Designing a nanobody against a PqqD family peptide chaperone

The target was an HPr-rel-A system PqqD family peptide chaperone from an unclassified Methylocaldum, possibly a single domain of the protein.

Target sequence: MTLRVVTLCSAARLKISPLWQDECVVFDAASCNTYAVPKLSAQILEMLQAEKELKTSTILAGINAKGDLDEQELIRVLDITLEEFQRLGLIEIIAS

The site combined strands and helices. The target's strands presented L19, W20, E23 and the stretch from C32 to P38, while its helices supplied nonpolar V77, I80, F85 and L88 among charged E73, R76, E84 and R87. The binder was a 125-residue nanobody.

Starting sequence: DVQLVESGGGLVQPGGSLRLSCAASGRIFRLLPVGWFRQAPGKAREFVVAISSSGRIKDAVSLEGRFTISRDNAKNTVYLQINSLRPEDTAVYYCASRLIFILTGEISVDDMRYWGQGTLVTVSS

Modelled complex:
């Protein structure tokens, strides 16, 4: 896992709500888009709302405490989640 | 990356049934919505049906209830049951996925990130 710094996009204004078991709804007021995301991915956004920016190692530690996935699987989930959120304009990833 | 593998295609007679499977390695599959698409000879690939990680289903209106999707997260597998097969159902069937499931709007080929190689279904008289 490459160490990076992650922040919410400055324009992103997110509301995160439960949807169904293990899924959440993310509403982005900036784009008016609505997404269904895994609860694990929503937890990453919640951490970023609370802390503004985080290192990927800190994000991994936070989601690891709450899941039953092994570390390699969690790293894979984190990398894919960050790529998807960046592509949607929800986060920015800054190389260290 | 996520690798998807379809299976269960084959040659069937009209009125028959098939069950297709879409499998991936690793427990990340339990987090992924899965969609089925198909591509008939000479036609564009089109959306058939999708199931979210928690079991919510979205289907194409034209399917007339002949297609049933289900998932078994313990086996990391999604199933597509196709009943009352017609010659126009002849196509290569693909499973596809993306981590984020769009809650509104139409599901299209361009929305998917991970694709299987496809399994051929042939319905012949």
């Amino acid at each position: 896992m490459t160490l990076r710094v992650v922040t919410l996009c400055s324009a992103a204004r997110l509301k995160i709500s439960p949807l169904w078991q293990d899924e959440c709804v993310v509403f982005d007021a900036a784009s008016c888009n609505t997404y269904a995301v895994p609860k694990l991915s929503a937890q990453i956004l919640e951490m970023l709302q609370a802390e503004k920016e985080l290192k990927t190692s800190t994000i991994l530690a936070g989601i690891n405490a709450k899941g039953d996935l092994d570390e390699q699987e969690l790293i894979r989930v984190l990398d894919i989640t960050l790529e998807e959120f960046q592509r949607l304009g929800l986060i920015e990833i800054i190389a260290s | 990356d996520v690798q998807l593998v379809e299976s269960g295609g084959g040659l069937v007679q009209p009125g028959g049934s098939l069950r297709l499977s879409c499998a991936a390695s690793g427990r990340i599959f339990r987090l992924l919505p899965v969609g089925w698409f198909r591509q008939a000879p000479g036609k564009a690939r089109e959306f058939v049906v999708a199931i979210s990680s928690s079991g919510r289903i979205k289907d194409a209106v034209s399917l007339e209830g002949r297609f049933t999707i289900s998932r078994d997260n313990a086996k990391n597998t999604v199933y597509l049951q196709i009943n009352s097969l017609r010659p126009e159902d002849t196509a290569v069937y693909y499973c596809a996925s993306r981590l984020i499931f769009i809650l509104t709007g139409e599901i299209s080929v361009d929305d998917m990130r991970y694709w299987g190689q496809g399994t051929l279904v042939t319905v012949s008289s």

Residues are numbered sequentially along each chain, without an antibody numbering scheme. All structures and binding effects here were computed, and none was measured. Each candidate was built from and compared with the baseline, the best design up to that point.

1. I28L with R56Y appeared to have little effect on predicted binding. In CDR1, L28 kept the isoleucine's contact with target V77 but lost R76. In CDR2, R56 had lain against target L19 and W20 and formed a salt bridge with E23, whereas Y56 found no steady partner. New hydrogen bonds, from binder S53 to target E23 and between the backbones of binder T104 and target T34, may have compensated. The starting design remained the baseline.

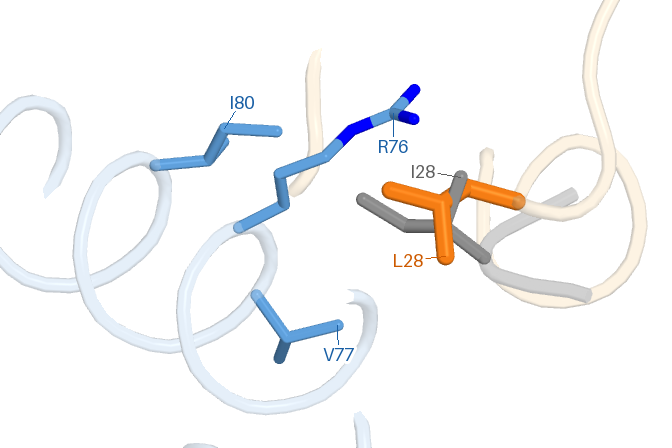
I28L beside target R76, V77 and I80, with the old side chain gray, the new one orange and target residues blue. Here and below, any dashes link polar atoms that lie close in one sampled model; some don't hold up in repeat predictions, and the text doesn't count them.

2. Our model estimated that R27W with Y114L diminished binding. R27, in CDR1, had formed a salt bridge with target E73. Tryptophan hydrogen-bonded to E73 and reached V77, but could not pair charges. In CDR3, Y114 had grazed target I80, and leucine made no lasting contact. Either mutation could have been responsible, and neither was kept.

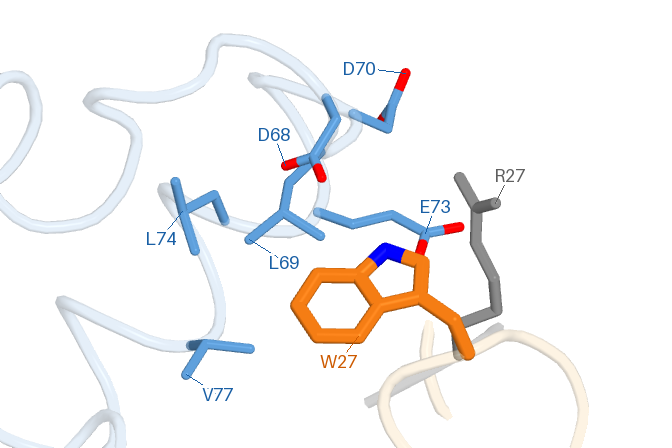
R27W with target residues including L69, E73 and V77.

3. The computed verdict on R27H with I100H was greatly reduced binding. The candidate could not be placed reliably on the target, leaving only the old contacts to interpret. R27 had paired with target E73, and I100, in CDR3, had nestled among target Y35, V37, E84, F85 and L88. A polar histidine plausibly suited that largely hydrophobic pocket poorly, though its effect was not isolated. Both mutations were dropped.

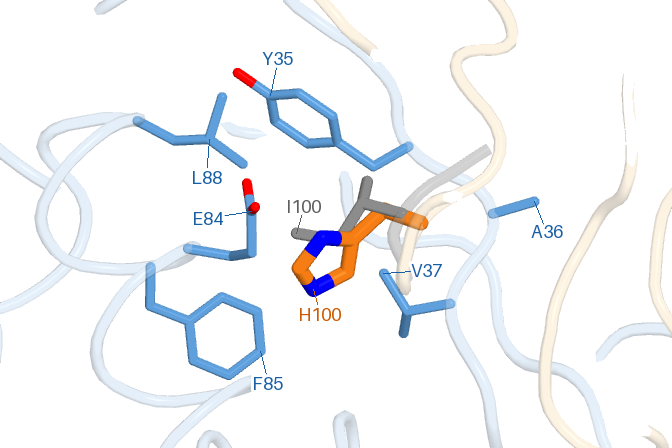
I100H among target Y35, V37, E84, F85 and L88.

4. The best guess from the modelling was that R113W left binding about unchanged. This CDR3 arginine had formed a salt bridge with target E83 but sat near the like charge of R87. Tryptophan lay against target E84 and R87 instead, and binder Y114 gained a hydrogen bond to E84. The lost attraction may have balanced the relieved repulsion and new packing. The baseline stood.

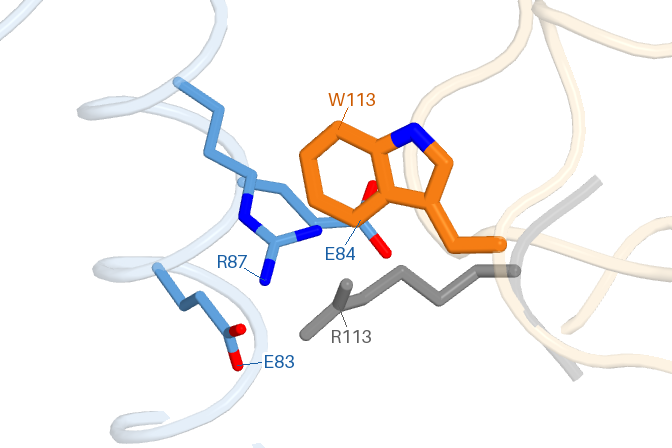
R113W beside target E83, E84 and R87.

5. Introduced into the baseline, L31G with S54Y produced a large loss in predicted binding. No trustworthy binding geometry emerged. L31, in CDR1, had covered target P38 and V77, while S54, in CDR2, had touched target W20 and hydrogen-bonded to E23. Glycine removed a hydrophobic side chain and tyrosine may have crowded a tight spot, but these effects could not be separated. Neither mutation was retained.

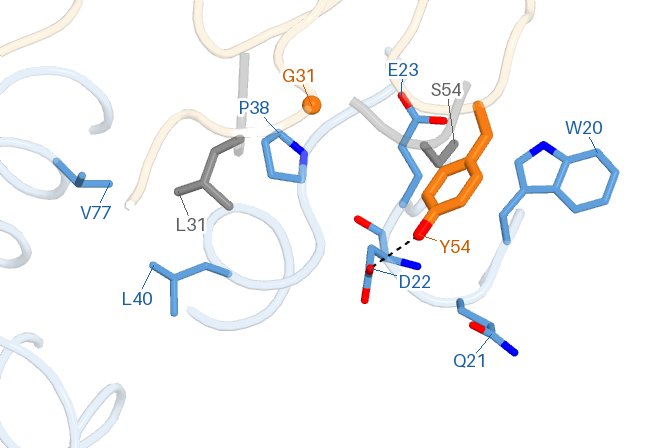
S54Y and L31G with target residues including W20, E23, P38 and V77.

6. L99R appeared to impair predicted binding severely. The CDR3 leucine had rested against target P38, I80 and T81, and with arginine the complex could not be modelled with confidence. This single mutation suggested that the mostly nonpolar patch could not accommodate a long, charged side chain. Leucine stayed.

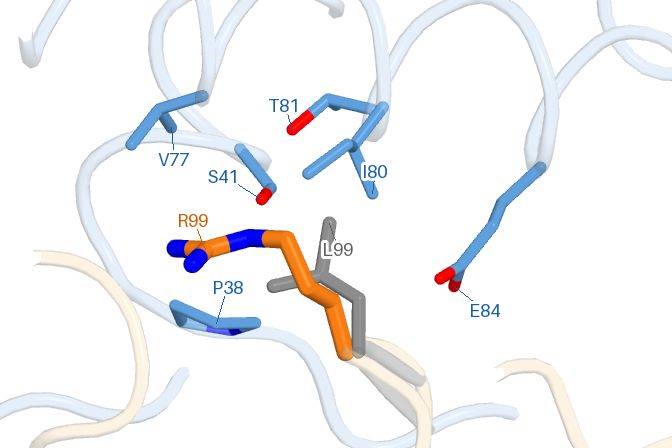
L99R with target residues including P38, I80 and T81.

7. Our model estimated that R27H with R30W weakened binding. H27 still touched target E73 but lost the arginine's salt bridge and backbone hydrogen bond to it. Also in CDR1, R30 had only brushed target D68, whereas W30 leaned on L69 and hydrogen-bonded to E73. Removing positive charges beside this acidic region may have outweighed those gains, and the pair was discarded. Since R27H gave a smaller loss here, I100H seemed the likelier cause of the collapse in candidate 3.

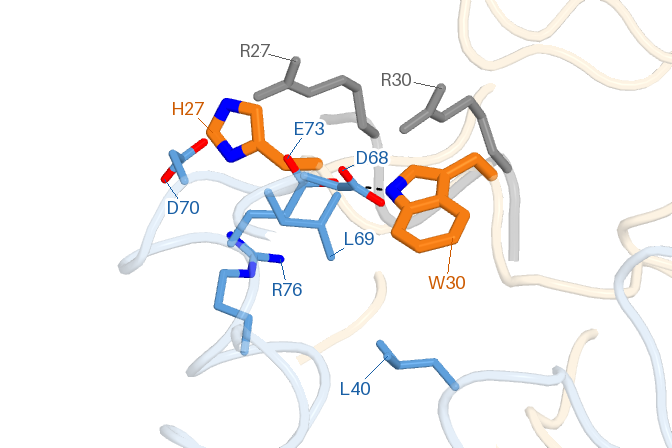
R27H and R30W with target residues including D68, L69 and E73.

8. The computed verdict on S54D with Y114M was reduced binding. Aspartate replaced the serine's hydrogen bond to target E23 with a negative charge close to that glutamate, and the W20 contact disappeared. M114 lost the tyrosine's light touch on target I80. Charge repulsion was a plausible cause, although position 114 could have contributed. The baseline was unchanged.

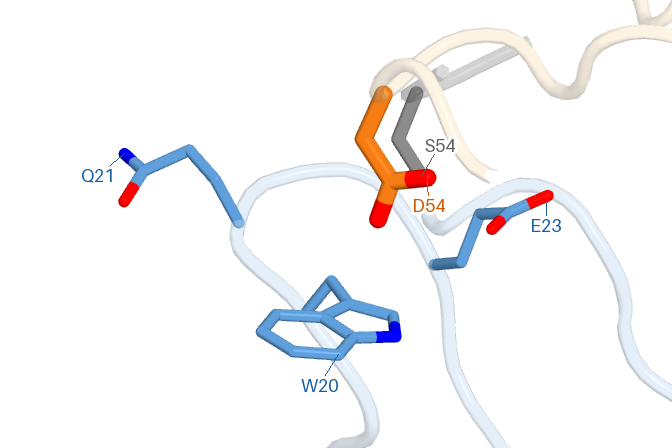
S54D beside target W20, Q21 and E23.

9. The modelling suggested that L103I with T104N strengthened binding. Both residues lay in CDR3. I103 gave up the leucine's contact with target V25, kept T34, Y35 and A36, and added a backbone-to-backbone hydrogen bond with T34. T104 had lacked a steady partner, but N104 touched target T34 and hydrogen-bonded to the backbone of C32 and T34. Isoleucine favors extended backbones and asparagine readily bonds to peptide groups, so together they may have fastened the loop along the target strand. This candidate became the baseline.

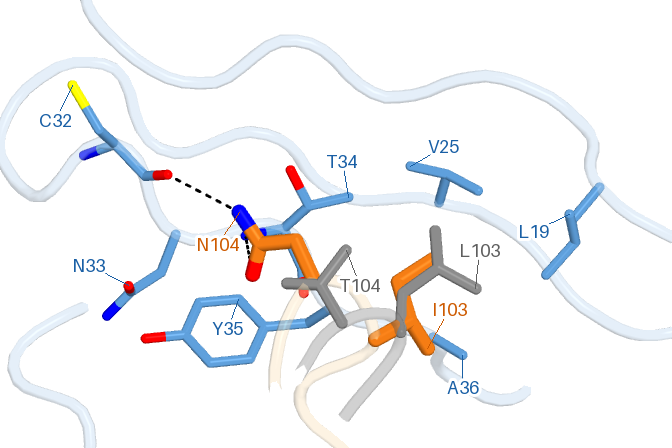
L103I and T104N with target residues including C32, T34, Y35 and A36.

10. Introduced into the new baseline, R113Q with Y114D produced a loss in predicted binding. Q113 gave up the arginine's salt bridge with target E83 and its contact with R87, only skimming E83 and E84. D114 lost the tyrosine's faint contacts with target I80 and E84. Backbone hydrogen bonds from binder L99 and I100 to target E84 also vanished. Smaller polar residues, one of them acidic, may have supported the loop poorly near these glutamates. Neither was kept.

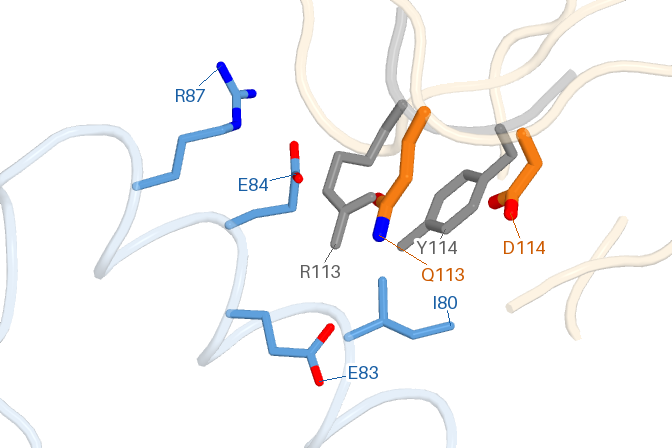
R113Q and Y114D beside target I80, E83, E84 and R87.

11. F101M appeared to improve predicted binding. Phenylalanine and methionine made the same backbone-to-backbone hydrogen bond from CDR3 to target A36, so the contacts did not explain the gain. The slimmer, more flexible side chain may simply have fitted the loop more easily. F101M joined the baseline.

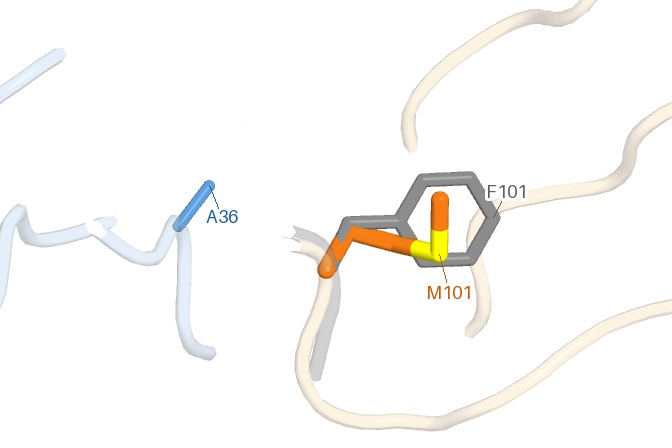
F101M beside target A36.

12. Our model estimated that R27K did not appreciably change binding. In this baseline, R27 lay against target L69 and E73, no longer showing its earlier salt bridge. Lysine kept both contacts and added a hydrogen bond to the backbone of target D68. Either long, positive side chain seemed to suit this acidic region, and arginine was retained.

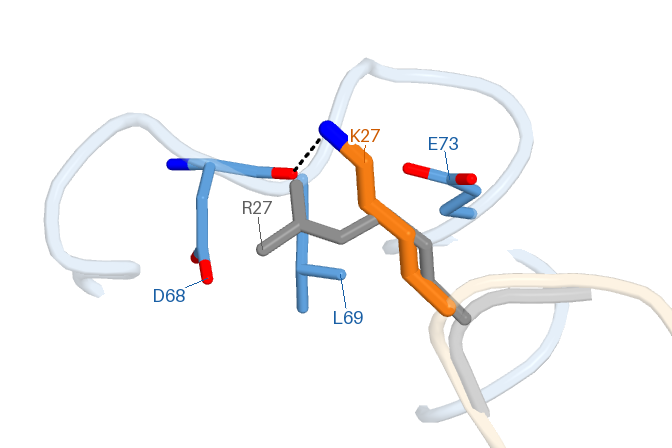
R27K beside target D68, L69 and E73.

13. The computed verdict on I28L with G105I was essentially unchanged binding. I28 had spanned target R76, V77 and I80, whereas leucine touched only R76. Position 105, in CDR3, made no steady target contact as glycine or isoleucine. A new salt bridge between binder R30 and target D68 may have offset the lost packing. Neither mutation was carried forward.

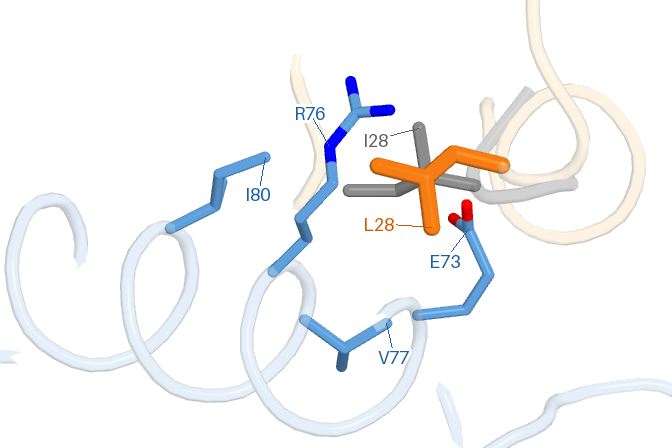
I28L beside target E73, R76, V77 and I80.

14. The modelling suggested that I102P with R113Y strengthened binding. In CDR3, P102 kept the isoleucine's contact with target Y35 but lost N33. R113 had pressed against the like-charged target R87, whereas tyrosine lay against E84 and R87 without that repulsion. Binder Y114 also settled against target E84, although binder R98 lost its salt bridge there. Proline may have stiffened the loop while tyrosine improved the packing. Neither was tested alone, and the aromatic R113W had been about neutral, so the credit belonged to the pair, which entered the baseline.

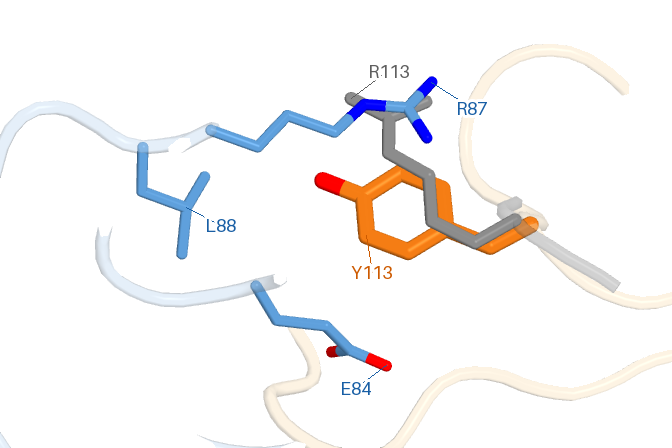
R113Y beside target E84, R87 and L88.

15. Introduced into this baseline, S54G with L99I produced no net change in predicted binding. Glycine lost the serine's side-chain hydrogen bond to target E23 and its contact with Q21, but its backbone bonded to both W20 and E23. I99 kept the leucine's contacts with target P38 and I80 and its backbone hydrogen bond to E84, while trading packing against T81 for E84. A small residue at 54 and an aliphatic one at 99 apparently sufficed. The baseline stood.

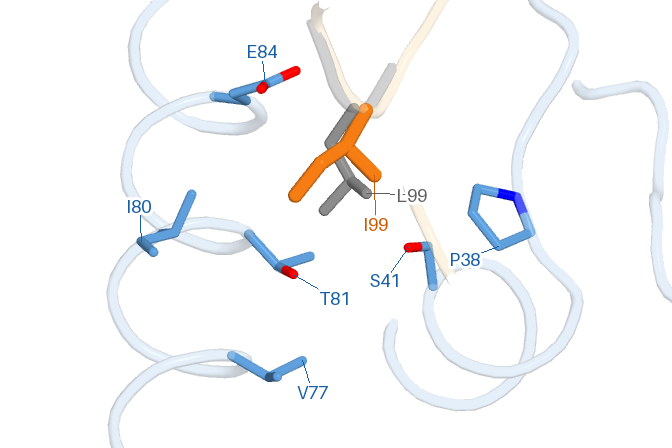
L99I with target residues including P38, I80, T81 and E84.

16. I57T with R98S appeared to impair predicted binding severely. Position 57, in CDR2, had no steady target contact before or after. R98, in CDR3, had only grazed target E84 and L88, and serine gained a hydrogen bond to E84, while binder P102 lost target Y35. These modest changes did not explain so large a loss, which might have arisen from altered loop support within the nanobody. Both mutations were dropped.

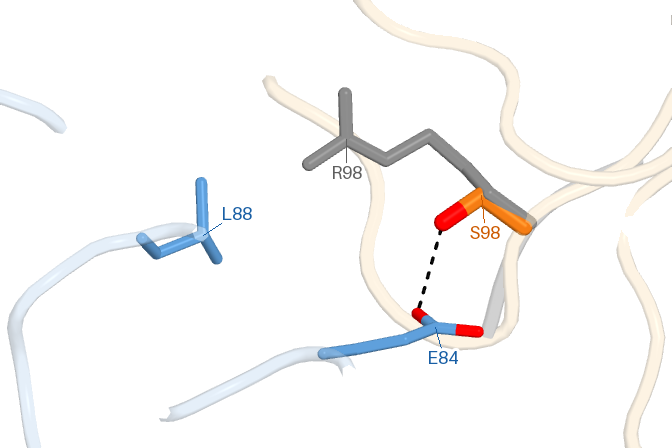
R98S beside target E84 and L88.

The best design overall was candidate 14, carrying F101M, I102P, L103I, T104N and R113Y, all in CDR3. It was predicted to bind far better than the starting design, and its interface was modelled with confidence.

Final sequence: DVQLVESGGGLVQPGGSLRLSCAASGRIFRLLPVGWFRQAPGKAREFVVAISSSGRIKDAVSLEGRFTISRDNAKNTVYLQINSLRPEDTAVYYCASRLIMPINGEISVDDMYYWGQGTLVTVSS

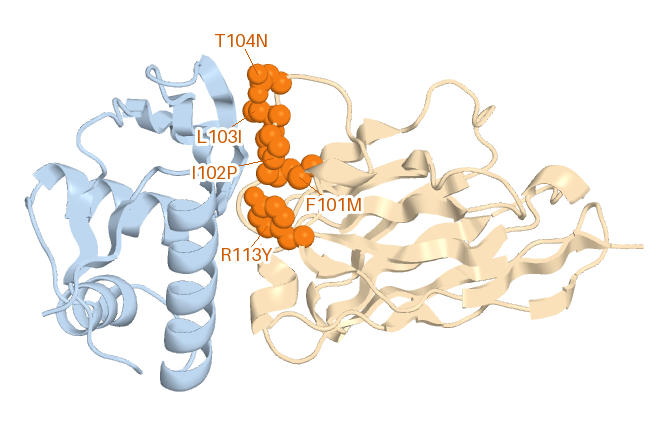
The whole final complex, with the target pale blue, the binder pale orange and side chains that differ from the start shown as orange spheres.

The predictions favored a CDR3 that joined hydrophobic packing to backbone pairing. Binder 99 suited leucine or isoleucine against target P38 and I80, and I100 filled the pocket formed by target Y35, V37, F85 and L88. Binder M101, P102, I103 and N104 followed the target strand, with hydrogen bonds to the backbone of A36 and T34. Binder Y113 and Y114 offered aromatic surfaces around target E84 and R87. Elsewhere, the predictions favored arginine or lysine at binder 27 near target E73, aliphatic residues at 28 and 31 by the target helix bearing V77, and a small, uncharged residue at 54 beside target E23.

The predictions most directly disfavored arginine at binder 99. With less certainty, because the mutations came in pairs, they also argued against histidine at 100, a ring at 27, glycine at 31, an acidic or bulky residue at 54, and replacing R98 or Y114, even where those residues touched the target only lightly.